Side-chain swaps in a minibinder against the Rut operon repressor

The target was the bacterial Rut operon repressor.

Target sequence: MPKIVDHDAYKLDLAQRAVSYFSEHGYGGTSMRKIADHLGLSKSALYHYFPTKEDLFLACTKQVMAAFDSDLIDPEASEAENLSRLTAVLRRDFDTEMALIFDYLRGKSADEIAADEAMQIAMQAYRNVITAIVGPERAEETLARLMGELLLDYLSGR

Starting minibinder sequence: SEEEEEEDEEDDAMLEVLYNLLAVVRRKAKENGNYGEYQYMIEVLEYLIAAIERRKRRRRARRQ

In silico complex, binder last:
Amino acid sequence: MPKIVDHDAYKLDLAQRAVSYFSEHGYGGTSMRKIADHLGLSKSALYHYFPTKEDLFLACTKQVMAAFDSDLIDPEASEAENLSRLTAVLRRDFDTEMALIFDYLRGKSADEIAADEAMQIAMQAYRNVITAIVGPERAEETLARLMGELLLDYLSGR
Amino acid sequence: SEEEEEEDEEDDAMLEVLYNLLAVVRRKAKENGNYGEYQYMIEVLEYLIAAIERRKRRRRARRQ
Repeated sequence: MPKIVDHDAYKLDLAQRAVSYFSEHGYGGTSMRKIADHLGLSKSALYHYFPTKEDLFLACTKQVMAAFDSDLIDPEASEAENLSRLTAVLRRDFDTEMALIFDYLRGKSADEIAADEAMQIAMQAYRNVITAIVGPERAEETLARLMGELLLDYLSGR
Repeated sequence: SEEEEEEDEEDDAMLEVLYNLLAVVRRKAKENGNYGEYQYMIEVLEYLIAAIERRKRRRRARRQ
């Protein structure tokens, strides 16, 4: 009898299903046991695929960012229109995403944040889309400005 | 009170993240030789840090 389920594909499916759990419950306030219960697994079965909560979070980040691609860009639209489209996508789940990121970064030093693989993957995905909109020479300044505007919006009403 | 202590702890955790983010952004600005590219982000982070520190001081003053 041939194998129907690829172990790597199942691992990715688990990560995809865990995304909503992190979005709803945050990073620090949840545990691998709670996540396993949500996924319908024993804790030991979940640890088989993801040795740590951080490993699971990284896998979740990869799933979210793989869906974040150049389809946001209309090649017939102006730069301003495409930046507006990108901004709208980022603002859709804005409060939840910023709260999750702050919760995830809690306790990390500047060196740990600079080296964090999940943050690097997320920032590179944004950089790629922005590069396609404004070109490589302006991409880093545009990214920094957009992130600063999102941070200001998130924290100004608190 | 417990509510005020919880708010102080939350503010402290947020400040820690913001200070560490500011350090990362300043390092990137220096490494790239393009401090101007990151100036807006640096100013936003400094503003947010100051705003949170101010509300902590106001909360502490009310307890006195």

All structures and effects described here were predicted by computation, and none was measured by experiment.

1. The variant carrying E16T and V44H was classified as strongly affinity-reducing in the prediction, relative to the reference (the best design so far, here the starting one). In the binder's first helix, Glu16 had only grazed target Gly107, whereas Val44, in the second, had rested against target Gly148 and Leu152. The variant could not be placed reliably on the target, so its new contacts were unknown. A histidine ring may be too bulky to face the backbone at a glycine, although the effects of the two swaps were not separated.

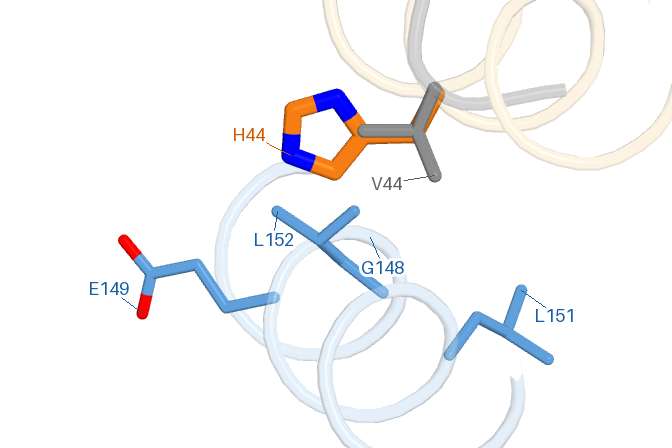
The V44H swap near target Gly148, Glu149, Leu151 and Leu152, with the old side chain in gray, the new one in orange and the target's residues in blue. In every panel, a dashed line is a polar contact in that particular model; the discussion ignores those that don't recur across predictions.

2. When Y40R and R55D were tried, modelled binding dropped. Both sites lay in the binder's second helix, where Tyr40 had covered target Arg145, Gly148 and Glu149, and Arg55 had hydrogen-bonded to the backbone of target Arg158. No dependable binding arrangement emerged. Arginine at 40 lacks the aromatic ring and could be repelled by target Arg145, while aspartate at 55 is short and cannot donate a hydrogen bond. Either could account for the loss.

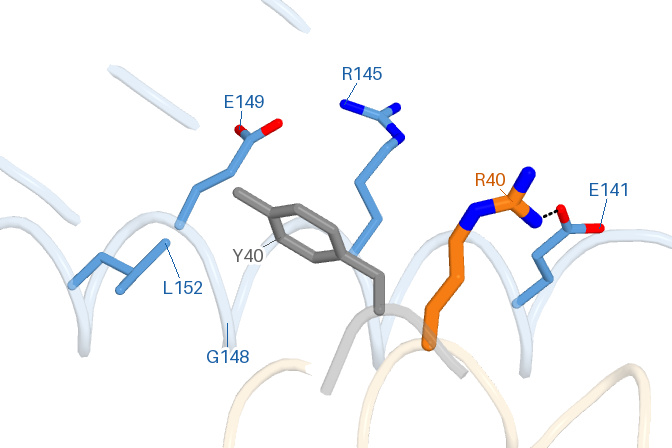
The Y40R swap with target Glu141, Arg145, Gly148, Glu149 and Leu152.

3. Following E10Y and Y40W, predicted binding was greatly reduced, and the position of the binder became uncertain. Glu10, in its first helix, had made no lasting contact with the target, which made Tyr40 the more natural suspect. Tryptophan is also aromatic, but its larger ring system may not fit the surface around target Gly148. A contribution from the new tyrosine at 10 could not be excluded.

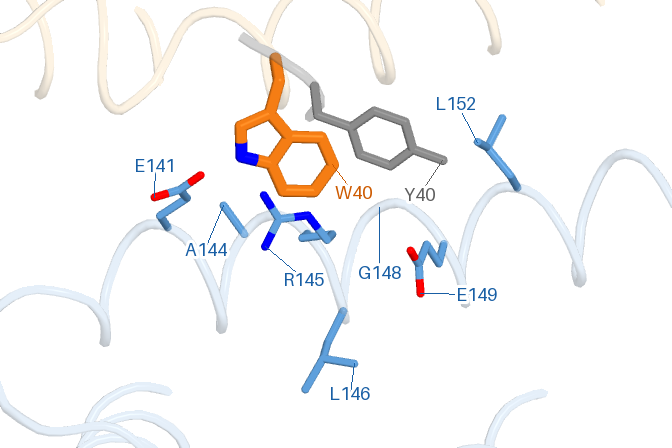
The Y40W swap with target Glu141, Ala144, Arg145, Leu146, Gly148, Glu149 and Leu152.

4. With V17K alone, the modelled interaction was severely undermined. Val17, in the binder's first helix, had nestled against target Phe102 and Leu105, and the lysine variant yielded no trustworthy complex. Burying a charged amine costs it its surrounding water, and these hydrophobic neighbours offer nothing in return, which probably explained the result.

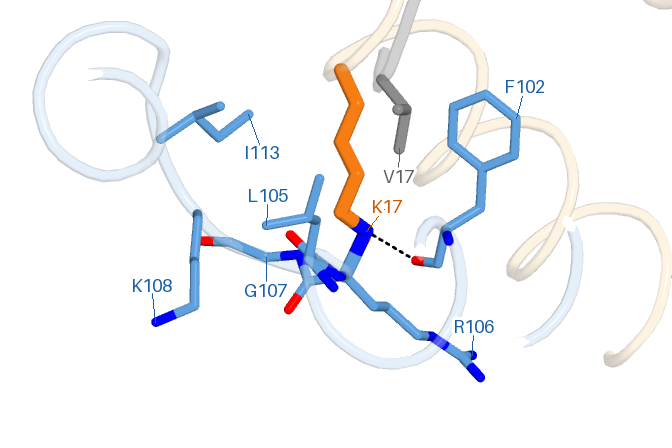
The V17K swap with target Phe102, Leu105, Arg106, Gly107, Lys108 and Ile113.

5. For Y40K with L48R, predicted affinity showed a decline from the reference. Leu48, in the binder's second helix, had been seated among target Leu151, Leu152 and Leu155, a hydrophobic cluster poorly suited to a charged arginine. Lysine at 40 also removed the ring that had lain over target Arg145, Gly148 and Glu149. The variant had no well-defined placement, and the loss could not be assigned to either swap.

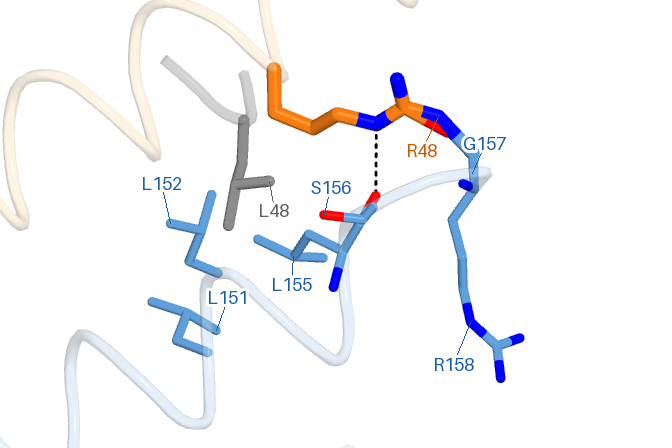
The L48R swap with target Leu151, Leu152, Leu155, Ser156, Gly157 and Arg158.

6. In the case of E10K and Y47F, computed binding suffered heavily, and no credible complex was obtained. Binder Glu10 had no persistent partner on the target, and Tyr47, in the second helix, had leaned on target Leu152, a contact that phenylalanine should also be able to make. The earlier contacts therefore did not explain why reversing one charge and removing one hydroxyl cost so much.

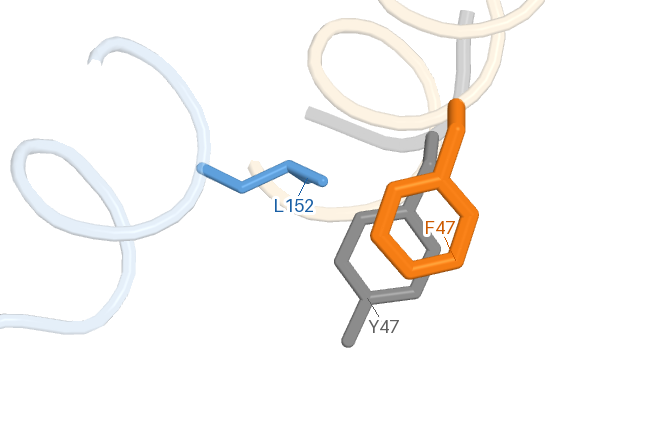
The Y47F swap beside target Leu152.

7. The pair V17N and R27Y was classified, by prediction, as strongly affinity-reducing. In the binder's first helix, asparagine introduced a polar amide where valine had met target Phe102 and Leu105, and tyrosine removed the charge with which Arg27 had formed a salt bridge to target Asp111. How the variant would sit remained unresolved. The result agreed with V17K in suggesting that position 17 needed a nonpolar side chain, though losing the salt bridge may also have mattered.

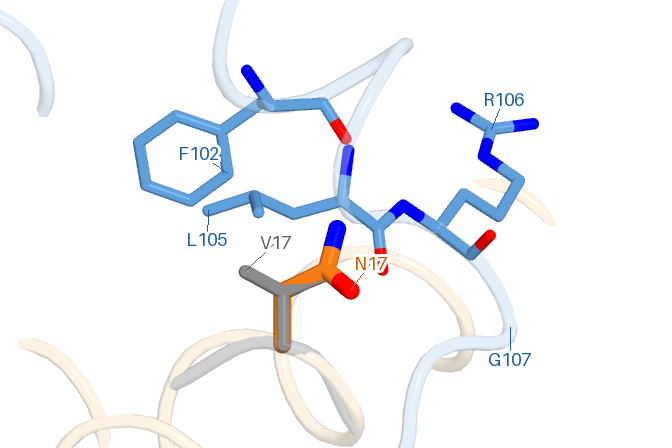
The V17N swap, with the variant laid onto the earlier design's pose, near target Phe102, Leu105, Arg106 and Gly107.

8. M14G was tried next, and binding fell steeply in the model. Met14, in the binder's first helix, had reached both Phe102 and Leu155 of the target. Glycine has no side chain to fill that space and tends to destabilize helices. Either effect could explain why the binder no longer had a reliable position on the target.

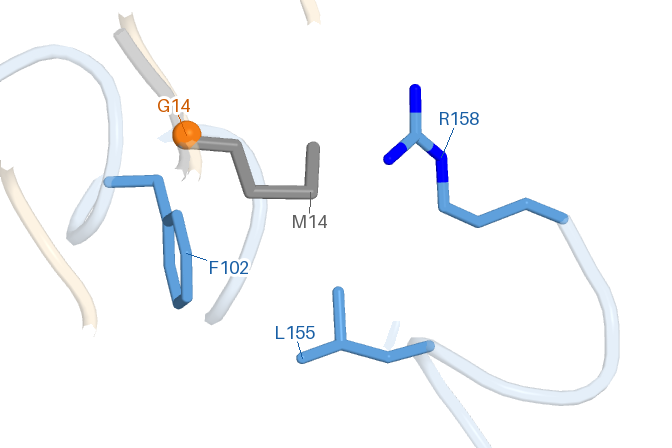
The M14G swap with target Phe102, Leu155 and Arg158.

9. Following G36N, predicted binding was essentially unaltered. Gly36, in the binder's second helix, had only brushed target Glu141, and asparagine did the same. The site appeared to lie at the rim of the interface, where a small polar side chain made little difference. The swap was not kept.

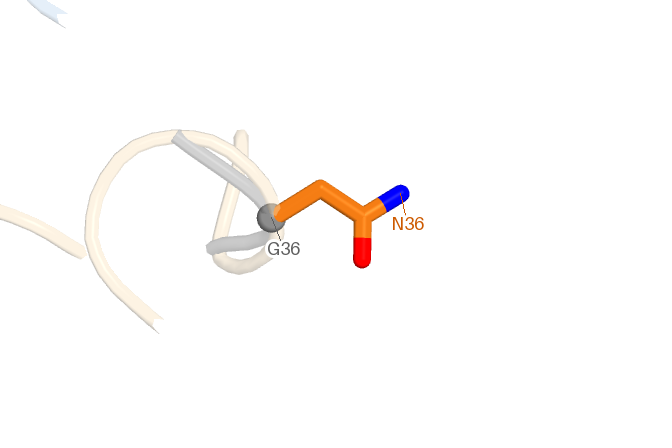
The G36N swap, with no target residue close enough to be drawn.

10. As a result of E16Q and R55W, the computed interaction was badly undermined, leaving no convincing placement. Glutamine was a mild change at binder position 16, which had hardly met target Gly107. Tryptophan was the more drastic one, putting a rigid, uncharged ring where binder Arg55 had reached the backbone of target Arg158. It was the likelier cause, but the pair did not establish this.

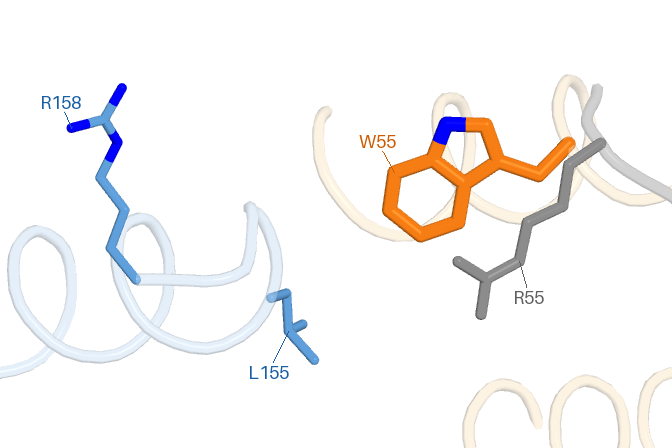
The R55W swap with target Leu155 and Arg158.

11. For R55Y alone, predicted affinity showed a large decline from the reference, and the modelled complex was unreliable. This isolated binder position 55. Tyrosine can donate a hydrogen bond, but it presumably could not reproduce the flexible reach or the charge of arginine near the backbone of target Arg158. The losses in the variants carrying aspartate and tryptophan here fitted the same reading.

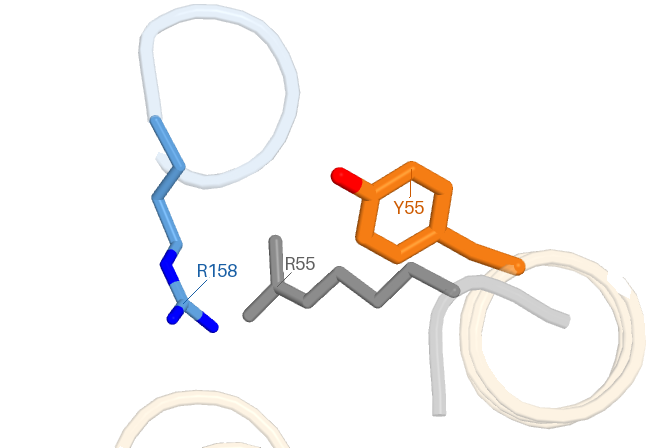
The R55Y swap beside target Arg158.

12. As for R27V with M41Y, predicted binding suffered. Met41, in the binder's second helix, had fitted among target Ala144, Met147, Gly148 and Leu151, where a flexible chain may settle more easily than a rigid ring. Valine at binder position 27 could not preserve the salt bridge to target Asp111. With no firm placement for the variant, both explanations remained open.

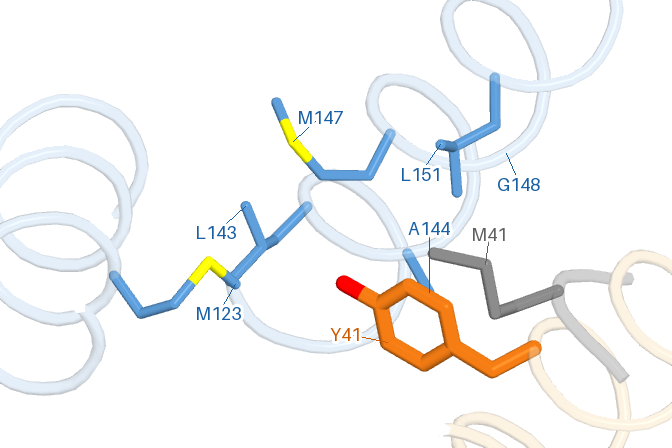
The M41Y swap with target Met123, Leu143, Ala144, Met147, Gly148 and Leu151.

13. The single swap L45I was classified as affinity-enhancing in the prediction. Leu45, in the binder's second helix, had scarcely reached target Leu151, whereas isoleucine packed against it. Binder Met41 meanwhile lost its contact with target Gly148. Moving the branch closer to the backbone apparently gave a better fit to the target leucine while keeping the site hydrophobic. This variant became the reference.

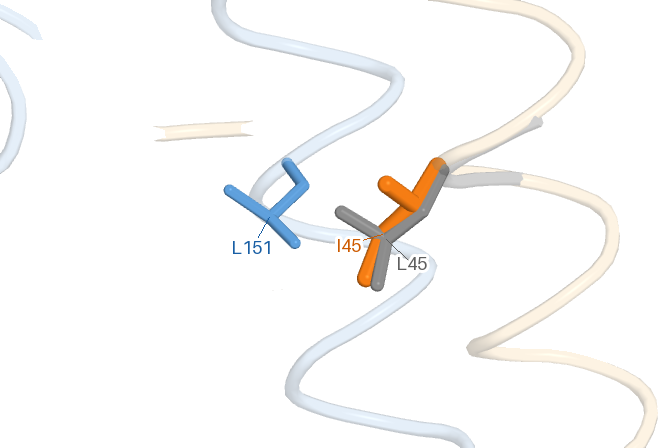
The L45I swap beside target Leu151.

14. When N20Q and G36R were tried on the new reference, modelled binding dropped sharply. Asn20, in the binder's first helix, had hydrogen-bonded to the backbone of target Lys108 and lain against Ser109 and Ala110. The longer glutamine still touched Ser109 but bonded to the backbone of Ala110 instead. Binder Arg36 formed a salt bridge with target Glu141, which glycine had only skimmed. Elsewhere, binder Leu21 met target Ile113, and binder Lys28 moved away from the like charge of target Arg127. However, binder Tyr38 lost its hydrogen bond and packing with target Glu140, and binder Arg55 came near the positive charge of target Arg158. These scattered changes suggested a shift of the binder that cost more than the new salt bridge returned, though neither swap could be singled out.

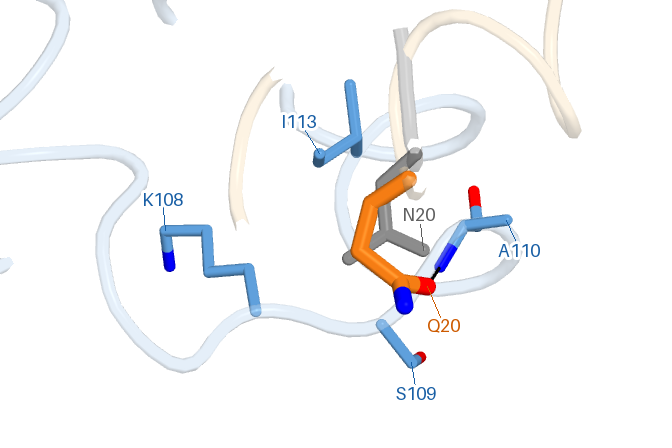
The N20Q swap with target Lys108, Ser109, Ala110 and Ile113.

15. Following M14K and V44S, predicted binding was enhanced. Binder Lys14 kept methionine's contact with target Leu155 but lost that with Phe102. Binder Ser44 lay against target Gly148 and Leu152, as valine had, and binder Tyr40 gained a contact with Leu152. Unlike glycine, lysine supplies a long, helix-friendly chain that can pack while its charge stays exposed. Unlike histidine, serine is small, and it may have let the second helix settle closer. Neither swap was tested alone, so the gain belonged to the pair, and both were carried into the reference alongside L45I.

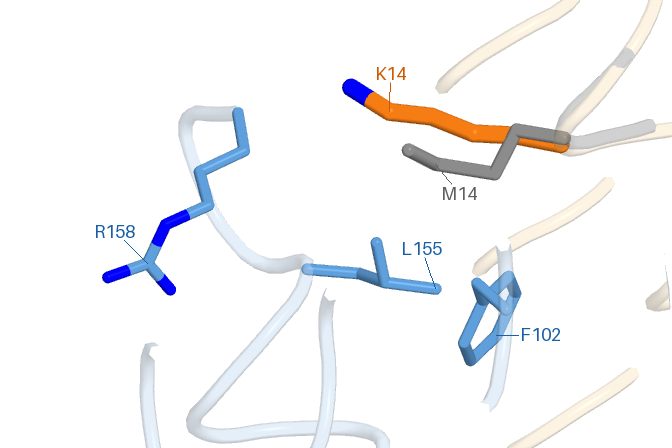
The M14K swap with target Phe102, Leu155 and Arg158.

16. Owing to Y38E and Y40N, the modelled interaction was severely undermined. Binder Tyr38 had hydrogen-bonded to target Glu140 and packed against it and Ala144, whereas glutamate only grazed Ala144 and may have been repelled by Glu140. Binder Asn40 held none of tyrosine's contacts with target Arg145, Gly148, Glu149 and Leu152. Binder Ser44 gained a hydrogen bond to the backbone of target Gly148, but Ile45 lost contact with target Leu151. Removing both rings probably stripped too much packing from the second helix, and the reference was retained.

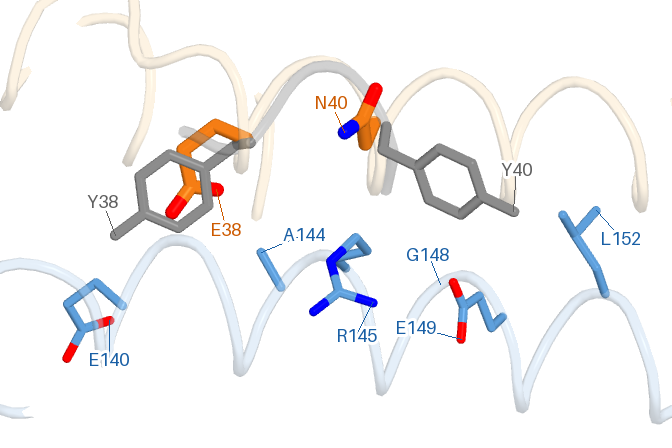
The Y40N and Y38E swaps with target Glu140, Ala144, Arg145, Gly148, Glu149 and Leu152.

The best design overall was variant 15, which carried M14K, V44S and L45I. It was predicted to bind far better than the starting design, and its interface was modelled with confidence.

Final sequence: SEEEEEEDEEDDAKLEVLYNLLAVVRRKAKENGNYGEYQYMIESIEYLIAAIERRKRRRRARRQ

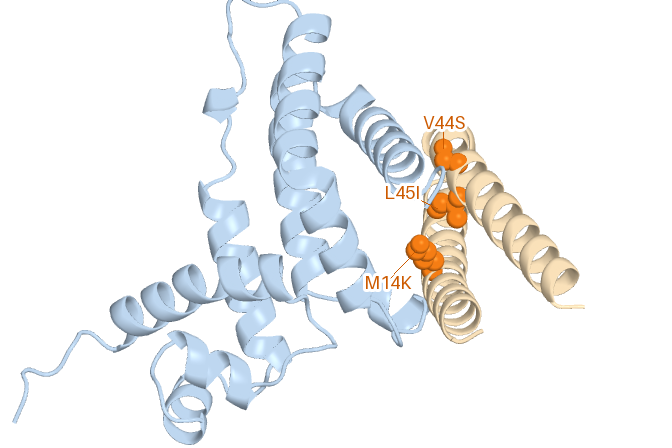
The whole final complex, with the target in pale blue, the binder in pale orange and the side chains that differ from the start as orange spheres.

Taken together, the predictions favored a binder whose two helices covered the target's hydrophobic surface around Phe102, Leu105, Leu151, Leu152 and Leu155. In the binder's first helix, they favored nonpolar valine at 17 and a long side chain at 14, either methionine or lysine. In the second, they favored isoleucine over leucine at 45 and, less certainly, a small residue at 44, opposite target Gly148. The binder's Leu18, Val24, Met41, Tyr47 and Leu48 supplied further packing, although none was varied alone.

Around this core, the predictions favored keeping binder Arg55 by the backbone of target Arg158. On the evidence of paired swaps only, they also favored the binder's Asn20 by the backbone of target Lys108, Arg27 opposite target Asp111, Tyr38 by target Glu140, and Tyr40 across the target surface from Arg145 to Leu152. They argued against charged or polar groups at 17, glycine at 14 and an aromatic ring at 55, and more tentatively against a charge at 48, rings at 41 or 44, and replacing Tyr40 with arginine, lysine, tryptophan or asparagine.